# An antibody Fv against a WXG100 family protein

The target is a WXG100 family type VII secretion target from Actinomycetota, possibly one domain of it.

Target sequence: MCAPPFHRHTVAMQGGCHVLHAVMVISANLVNTTNLLDGAIADLERSIARSGWAGPARIAYDDVATEFRSRLIALVTRAQSLG

Starting Fv, numbered sequentially along each chain (H: marks heavy residues, L: light, and target residues have no prefix): VH: EVQLQESGPSLVKPSQTLSLTCSVTGDSVTNFYLSWIRKFPGNKLEYMGYIFLSGETYYHPSLKSRISITRDTSKNQYYLQLNSVTTEDTATYYCARGNGYYWGQGTSVTVSS VL: DIVLTQSPATLSVTPGDSVSLSCRASQSISKSLHWYQQKSHESPRLLIKYASVLQSGIPSRFSGSGSGTDFTLSINSVETEDFGMYFCQQTYLLPYTFGGGTKLEIK

This is the structural model for those sequences.
């Protein structure tokens, strides 16, 4: 939590403090989403392995799922670098 | 079956630019994103960066000022360019599908005067 | 950067032994830990995704476990074809990083 302003000269710091807080909240939500998604992906990957699904459609699924998650991780990484 | 094959010079002089090609057969570069990974002498692996289907790239911070990852969909190829190389860039370079789920054969590059 | 520490650096065993390889992360990486095998003169091969999901075509003697910071790759009854290098990789945060590897060699 940002420190309260001491004088009116800290108004610019207070505005930057609000932006920093919002970035940290967004980053925490993205991390939580990634953690939940990892659990779901692990369960799904286990089910797919058990099913024996293979072939071009399975490969296409892997490609799409992998890039989707990698895009989320890129967002999380950028958000954390701002905080 | 999808195959990834790296190619390029095996010897590059310091201060020159290293240029490598990853040729894709059995699938299209429009179907998956690609990473470049290198293995230094001593078995140390470094994730260098990626190019997404959108064309968006990521580069390892230590390389960001001198690395470029691109692709040419008409030739079904990806490219790595690393500027201003030093002997510390001596490594085996791999292109890999996704984050490293399937790797090419690798190409050995020595940087030496 | 997230550091992955693999131990031991070298593991000397006789075929038929069961072994465990360790990968420890410098911070929690949830289950975003993957295991690769690299034999001499070959490219790395993915064995296990997300700590525990065995990949198609990988023998069932391989298994993985762990979450958070401590992860284990287990090989039940090592075969001669299993000798080589083993690497862990995290994909929890960029830059993605690899462990230093464990060399599995014949005693």
């Amino acid at each position: 939590m940002c420190a309260p302003p001491f004088h009116r000269h800290t108004v610019a710091m207070q505005g930057g403090c609000h932006v920093l807080h919002a970035v940290m909240v967004i980053s925490a939500n993205l991390v939580n989403t990634t953690n939940l998604l990892d659990g779901a992906i692990a369960d799904l990957e286990r089910s797919i392995a058990r099913s024996g699904w293979a072939g071009p459609a399975r490969i296409a699924y892997d490609d799409v799922a992998t890039e989707f998650r990698s895009r989320l991780i890129a967002l999380v990484t950028r958000a954390q670098s701002l905080g | 079956e999808v195959q990834l094959q790296e190619s390029g010079p095996s010897l590059v002089k310091p201060s020159q630019t290293l240029s490598l090609t990853c040729s894709v057969t059995g699938d299209s570069v429009t179907n998956f994103y690609l990473s470049w990974i290198r293995k230094f002498p001593g078995n140390k692996l470094e994730y260098m960066g990626y190019i997404f289907l959108s064309g968006e790239t990521y580069y390892h911070p230590s390389l960001k000022s001198r690395i470029s990852i691109t692709r040419d969909t008409s030739k079904n190829q990806y490219y790595l360019q690393l500027n201003s190389v030093t002997t510390e860039d001596t490594a085996t370079y791999y292109c890999a599908r996704g984050n490293g789920y399937y790797w090419g054969q690798g190409t050995s590059v020595t940087v030496s005067s | 950067d997230i550091v992955l520490t693999q131990s031991p650096a070298t593991l000397s065993v006789t075929p038929g032994d069961s072994v465990s390889l360790s990968c420890r992360a410098s911070q929690s990486i949830s289950k975003s830990l993957h295991w690769y095998q690299q034999k001499s003169h070959e490219s790395p091969r993915l064995l296990i995704k997300y700590a525990s999901v065995l990949q198609s075509g990988i023998p069932s003697r391989f298994s993985g476990s762990g979450s958070g910071t401590d992860f284990t790759l287990s090989i039940n009854s090592v075969e001669t074809e299993d000798f080589g290098m083993y690497f862990c990789q995290q994909t929890y945060l960029l830059p993605y990083t690899f462990g230093g590897g464990t060399k599995l060699e014949i005693k």

All structures and binding changes here are computed, and none has been checked by measurement.

## CDR-L3 and the neighbouring loops

As a variant of the starting design, L:Y92W/L:Y96T is predicted to be a much weaker binder. In CDR-L3, L:Y92 hydrogen-bonds to N35 and L:Y96 rests against I73. Tryptophan lacks the tyrosine hydroxyl and threonine has less reach, so either could be responsible. The mutant yields no reliable model of the complex, and the starting design remains the incumbent, the best so far.

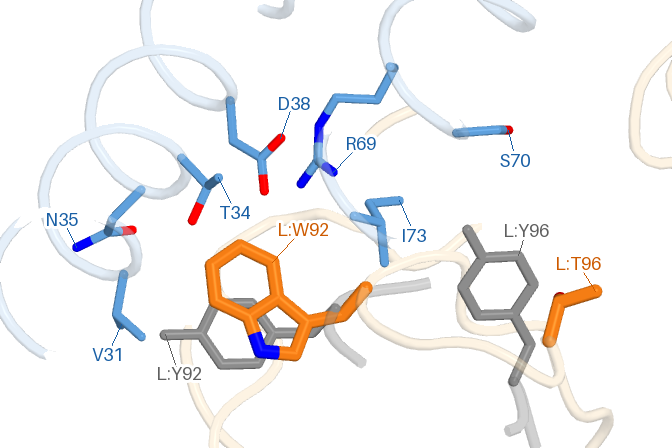
L:Y92W/L:Y96T near N35, R69 and I73, with old side chains gray, new ones orange and target residues blue. In every panel, a dashed line is a polar contact in that particular model; some don't hold up in repeat predictions, and the text doesn't count them.

Consider H:S54L/L:K31I, which tends to improve predicted binding. In CDR-L1, isoleucine replaces a lysine that sat near the like-charged R46, and it settles against D38. In CDR-H2, leucine gives up the serine's hydrogen bond to R71 and only grazes it, while H:E56 gains a salt bridge to that arginine. L:Y92 loses its bond to N35. Relief of repulsion is a plausible benefit, though neither mutation is tested alone. This mutant becomes the incumbent.

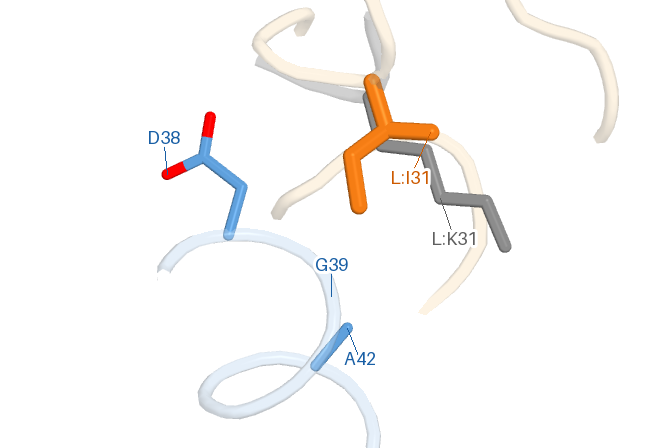
L:K31I beside D38, G39 and A42.

Predicted affinity for H:N99Y/L:Y50H is severely compromised. H:N99 in CDR-H3 only brushes T66 and S70, whereas L:Y50 in CDR-L2 lies against D38, I41 and R69 and hydrogen-bonds to R69. Histidine may be too short to do that job, or the added tyrosine may crowd the helix. No dependable pose emerges to tell which.

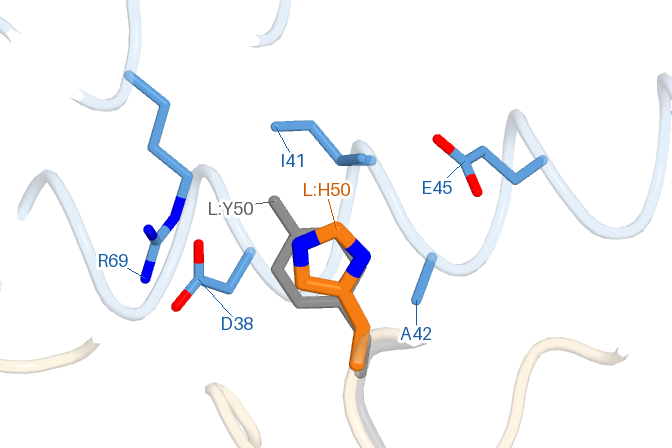
L:Y50H overlaid on the earlier pose, near D38, I41 and R69.

## CDR-H3 and the light-chain contacts

Compared with the incumbent, H:Y101N is a weaker binder in the model. The CDR-H3 tyrosine leans on T66, while the smaller, more polar asparagine keeps no lasting contact. The lost ring surface probably accounts for the drop.

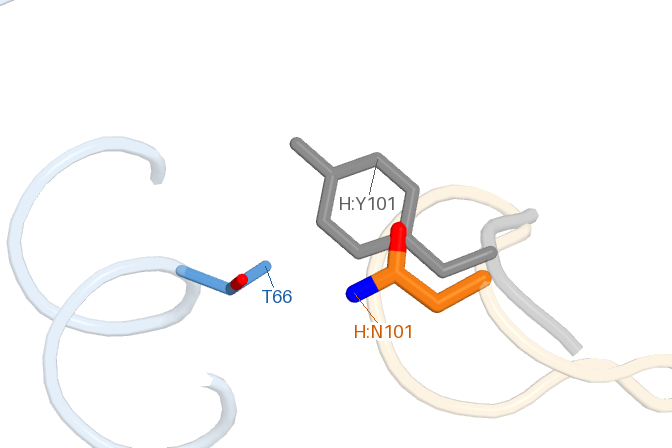
H:Y101N beside T66.

Take L:S30T/L:K49Y, which is expected to worsen binding sharply. L:S30 in CDR-L1 hardly reaches N35, but the framework residue L:K49 lies along E45 and forms a salt bridge with it. Tyrosine cannot supply that charge. This is a plausible cost, although the mutant cannot be placed with confidence and the threonine may contribute.

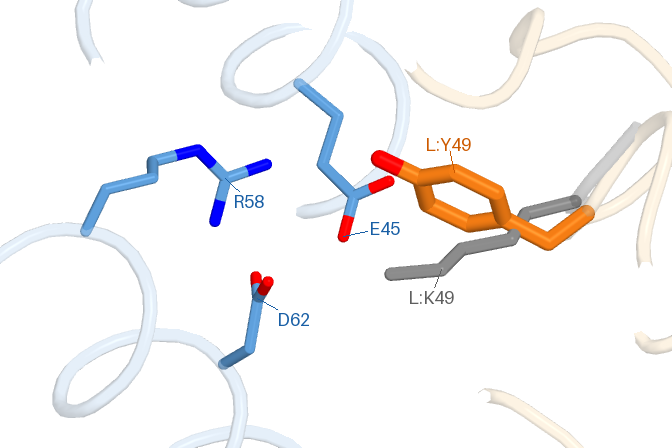
L:K49Y overlaid on the earlier pose, near E45, R58 and D62.

For H:Y101F/L:L94Q, computed affinity is greatly reduced. Without its hydroxyl, the ring at H:101 merely skims T66. In CDR-L3, L:L94 nestles against A74 and T77, with a backbone hydrogen bond to T77. Glutamine still bonds to T77 but shifts its packing to I73. A polar side chain may suit this largely nonpolar patch poorly, though both mutations give something up.

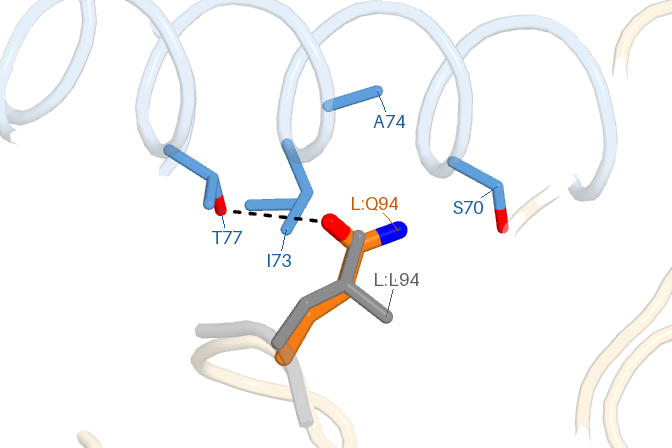
L:L94Q among S70, I73, A74 and T77.

## The heavy chain along D63 to R71

Set against the incumbent, H:Y50I/H:R97L is predicted to bind far more weakly. H:Y50 in CDR-H2 has only a glancing contact with A74, while H:R97 in CDR-H3 forms a salt bridge with D63. Leucine cannot pair with that carboxylate, which suggests one cause. With no trustworthy pose, the two effects remain unresolved.

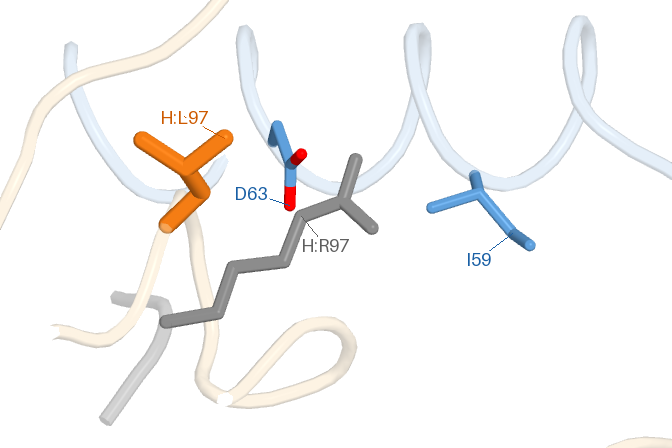
H:R97L near I59 and D63.

Consider H:F52I, which tends to worsen modelled binding. The CDR-H2 phenylalanine spans E67, S70 and R71, whereas isoleucine reaches only E67 and R71. H:Y50 moves against S70, H:L54 gains a backbone hydrogen bond to E67, and H:D27 is no longer close to the like-charged D63. However, H:Y33 loses its hydrogen bond to S70. In this background, the losses around S70 seem to outweigh the gains.

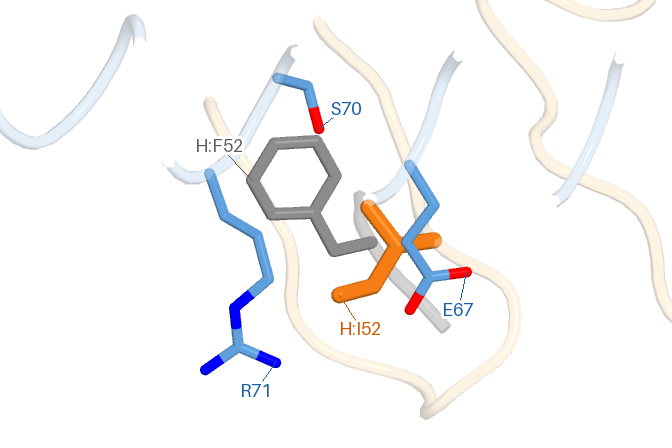
H:F52I beside E67, S70 and R71.

Affinity for H:N31Y/H:Y33R is predicted to fall steeply. Both positions lie in CDR-H1, where H:N31 just grazes D63, while H:Y33 covers T66, E67 and S70 and hydrogen-bonds to S70. Arginine might seem suited to E67, but it replaces a rigid, well-seated ring with a flexible chain. That explanation is tentative, since the pair gives no reliable complex.

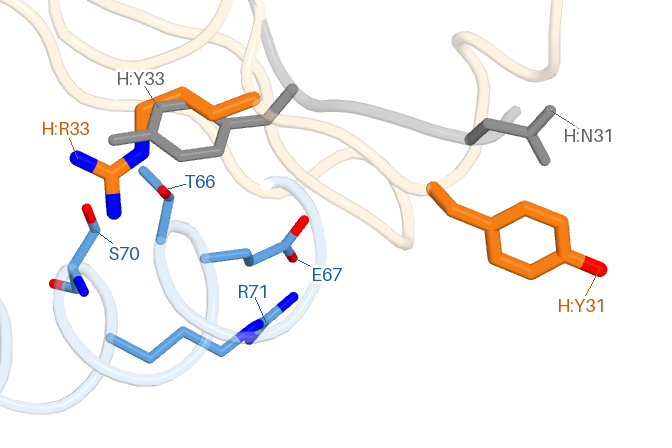
H:N31Y/H:Y33R overlaid on the earlier pose, near T66, E67, S70 and R71.

As a variant of the incumbent, H:F32H is a stronger predicted binder. The CDR-H1 phenylalanine presses against D63, while histidine touches it only lightly. Elsewhere, H:V2 gains contact with P56 and I59, H:V29 meets A60, and the unfavorable approach of H:D27 to D63 disappears. The benefit therefore seems indirect, perhaps because a smaller, more polar ring lets this edge of the heavy chain settle differently. H:F32H is carried forward.

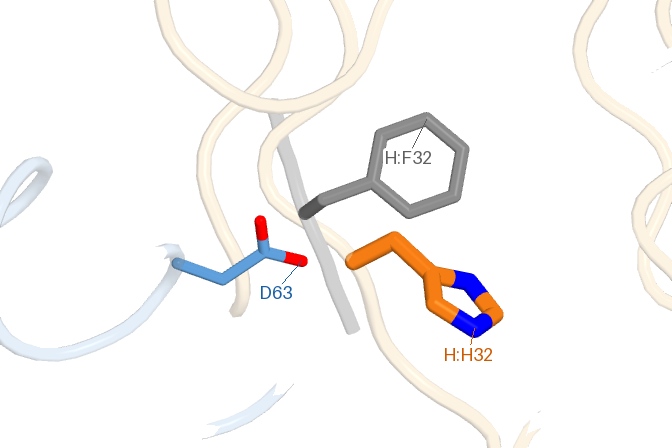
H:F32H beside D63.

## The CDR3 and CDR2 loops of both chains

Take H:N99G/L:Y92R, which is expected to weaken binding greatly. Both original residues make only faint contacts, H:N99 with T66 and S70, and L:Y92 with V31, N35, R69 and I73. Glycine could loosen CDR-H3, and arginine could put positive charge near R69. No credible pose is available to check either idea.

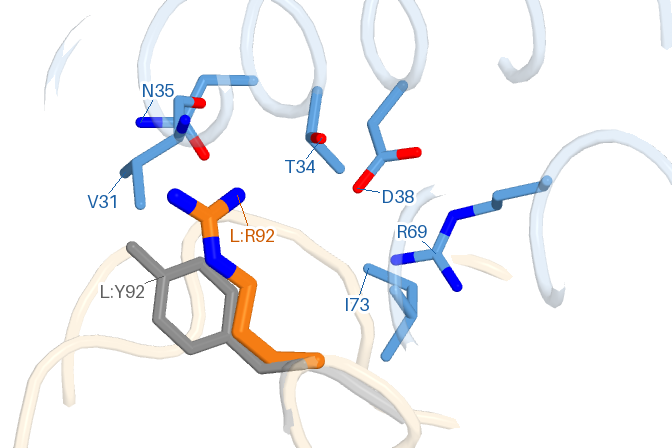
L:Y92R overlaid on the earlier pose, near V31, N35, R69 and I73.

Modelled affinity for H:F52E/L:S52W is compromised. The glutamate forms a salt bridge with R71, but it also lies against the like-charged E67 and no longer covers S70. In CDR-L2, tryptophan trades the serine's hydrogen bond to R46 for packing against A42 and R46. The contacts of H:V2 with P56 and H:V29 with A60 also go. A new salt bridge may be worth little when the neighbouring residue repels the same charge.

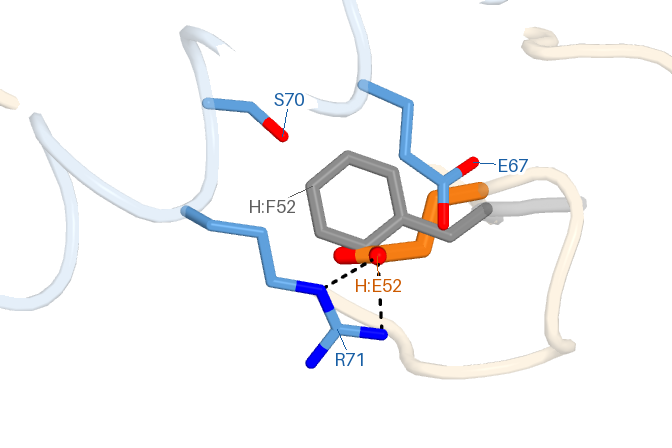
H:F52E among E67, S70 and R71.

On its own, H:N99G makes the incumbent a weaker binder in the prediction. Glycine drops the light contacts with T66 and S70. H:H32 gains a hydrogen bond to D63 and H:R97 one to the backbone of I59, but H:Y33 loses its hold on D63 and H:V2 leaves P56. The asparagine may matter more for loop shape than for direct contact. The decline is smaller than for H:N99G/L:Y92R, suggesting that the arginine adds to the cost in that pair.

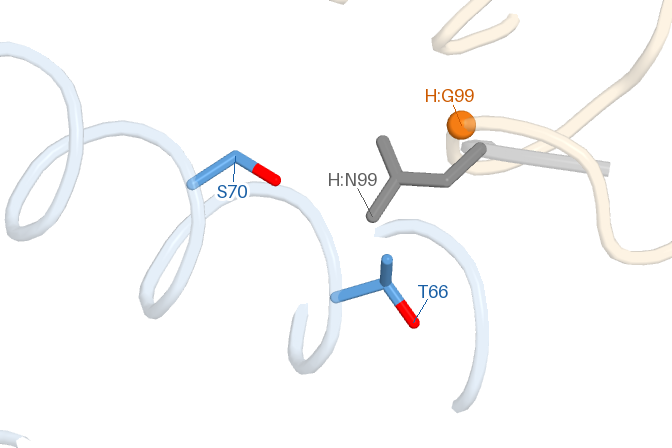
H:N99G near T66 and S70.

Consider L:S30T/L:V53D, which tends to worsen computed binding by a wide margin. L:S30 is at the fringe of N35, while L:V53 in CDR-L2 fits against A42, E45 and R46. Aspartate could pair with R46, but it would also face E45 and remove a nonpolar contact. The mutant has no convincing pose, and the threonine's share is unknown.

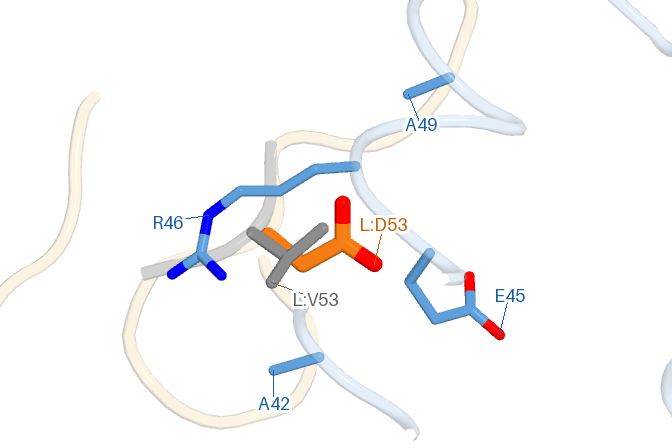
L:V53D overlaid on the earlier pose, near A42, E45, R46 and A49.

Predicted affinity for H:F52I/L:T91D is improved. In CDR-L3, aspartate keeps the backbone hydrogen bond to R69 and turns the threonine's side-chain hydrogen bond into a salt bridge. H:I52 again touches E67 and R71 but not S70. H:L54 gains a backbone bond to E67, L:Y50 reaches A42, and L:Y92 recovers its bond to N35. Contacts of H:V29 with A60, H:Y101 with T66 and L:L93 with Q80 are lost.

Because H:F52I alone was unfavorable earlier, the salt bridge is an attractive explanation. Yet the background now includes H:F32H, and L:T91D is never tested alone. Both mutations enter the incumbent.

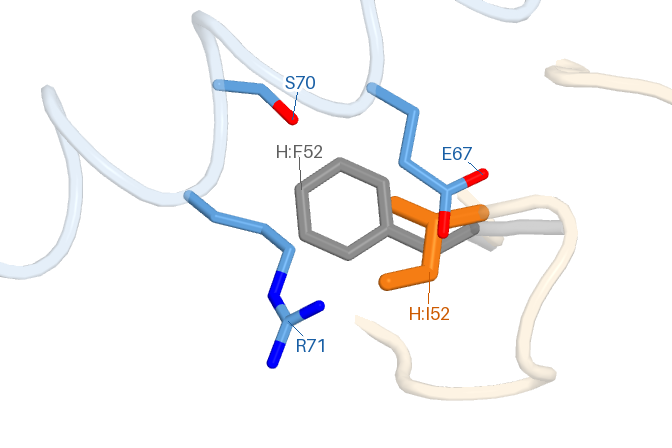
H:F52I against E67 and R71, with S70 nearby.

## The interface edges near N35 and I59

Relative to this incumbent, L:S30T/L:Y92R is predicted to be a far weaker binder. Threonine loses the serine's faint touch on N35, while arginine preserves the tyrosine's hydrogen bond to it. Across the interface, H:V2 leaves P56, H:Y33 loses its bond to S70, and H:L54 loses its bond to E67. The local contacts explain little, and the distant losses suggest that the whole Fv shifts.

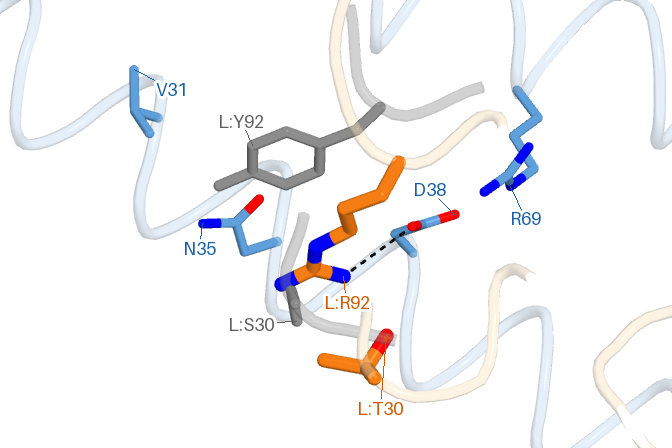
L:S30T/L:Y92R near V31, N35, D38 and R69.

Take H:Y101N/L:I29V, which is expected to worsen binding substantially. H:Y101 now rests against I59 and D62, and asparagine holds neither. L:29 in CDR-L1 has no persistent target contact as either residue, so any effect of valine is probably through loop support. H:V2 also parts from P56 and I59, and H:Y33 from D63, consistent with this end of the interface loosening.

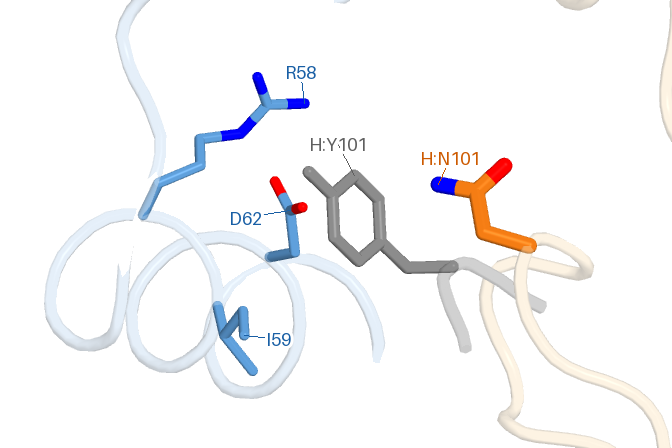
H:Y101N near R58, I59 and D62.

Computed affinity for H:Y101N/L:Y92R is compromised. Here asparagine hydrogen-bonds to D62 but gives up the ring's packing against I59 and D62. Arginine exchanges the bond to N35 for contact with T34, and H:V2 loses P56. The decline is milder than for the two preceding mutants, each of which shares one of these mutations, so the effects may depend on context. The incumbent stays.

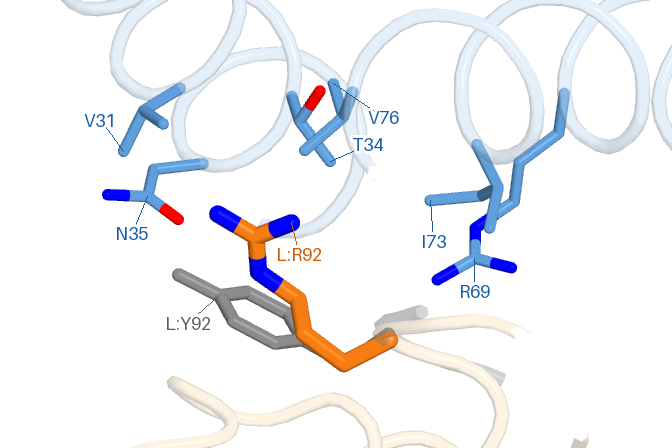
L:Y92R near V31, T34, N35, R69 and I73.

## The complete interface

The best design carries H:F32H/H:F52I/H:S54L/L:K31I/L:T91D. It is predicted to bind far better than the starting Fv, and its interface is modelled with confidence.

Final sequences: VH: EVQLQESGPSLVKPSQTLSLTCSVTGDSVTNHYLSWIRKFPGNKLEYMGYIILLGETYYHPSLKSRISITRDTSKNQYYLQLNSVTTEDTATYYCARGNGYYWGQGTSVTVSS VL: DIVLTQSPATLSVTPGDSVSLSCRASQSISISLHWYQQKSHESPRLLIKYASVLQSGIPSRFSGSGSGTDFTLSINSVETEDFGMYFCQQDYLLPYTFGGGTKLEIK

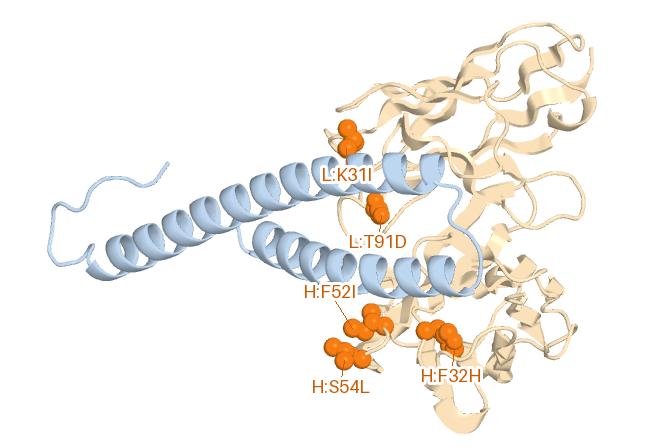
The final complex, with the target pale blue, the binder pale orange and side chains that differ from the start as orange spheres.

The predictions favor charges matched to their surroundings: an acid at L:91 for R69, arginine at H:97 for D63, and lysine at L:49 for E45 and D62. R69 also takes hydrogen bonds from L:S32 and L:Y50, while L:S52 bonds to R46 and L:Y92 to N35.

Around these polar contacts, the models favor tyrosines against the helices, with H:Y33 along D63 to S70, H:Y101 on I59 and D62, L:Y50 on D38 to A42, and L:Y96 on I73. Aliphatic residues fill in at L:I31 by D38, L:V53 by A42, H:I52 and H:L53 by E67, and L:L93 and L:L94 around T77. At H:32, histidine is preferred to phenylalanine.

The predictions argue against asparagine at H:101 and glycine at H:99. With less certainty, because the evidence comes from paired mutations, they also disfavor removing the salt bridges, replacing the other interface tyrosines, threonine at L:30, and placing an acid where the target presents both charges, as at E45 and R46 or E67 and R71.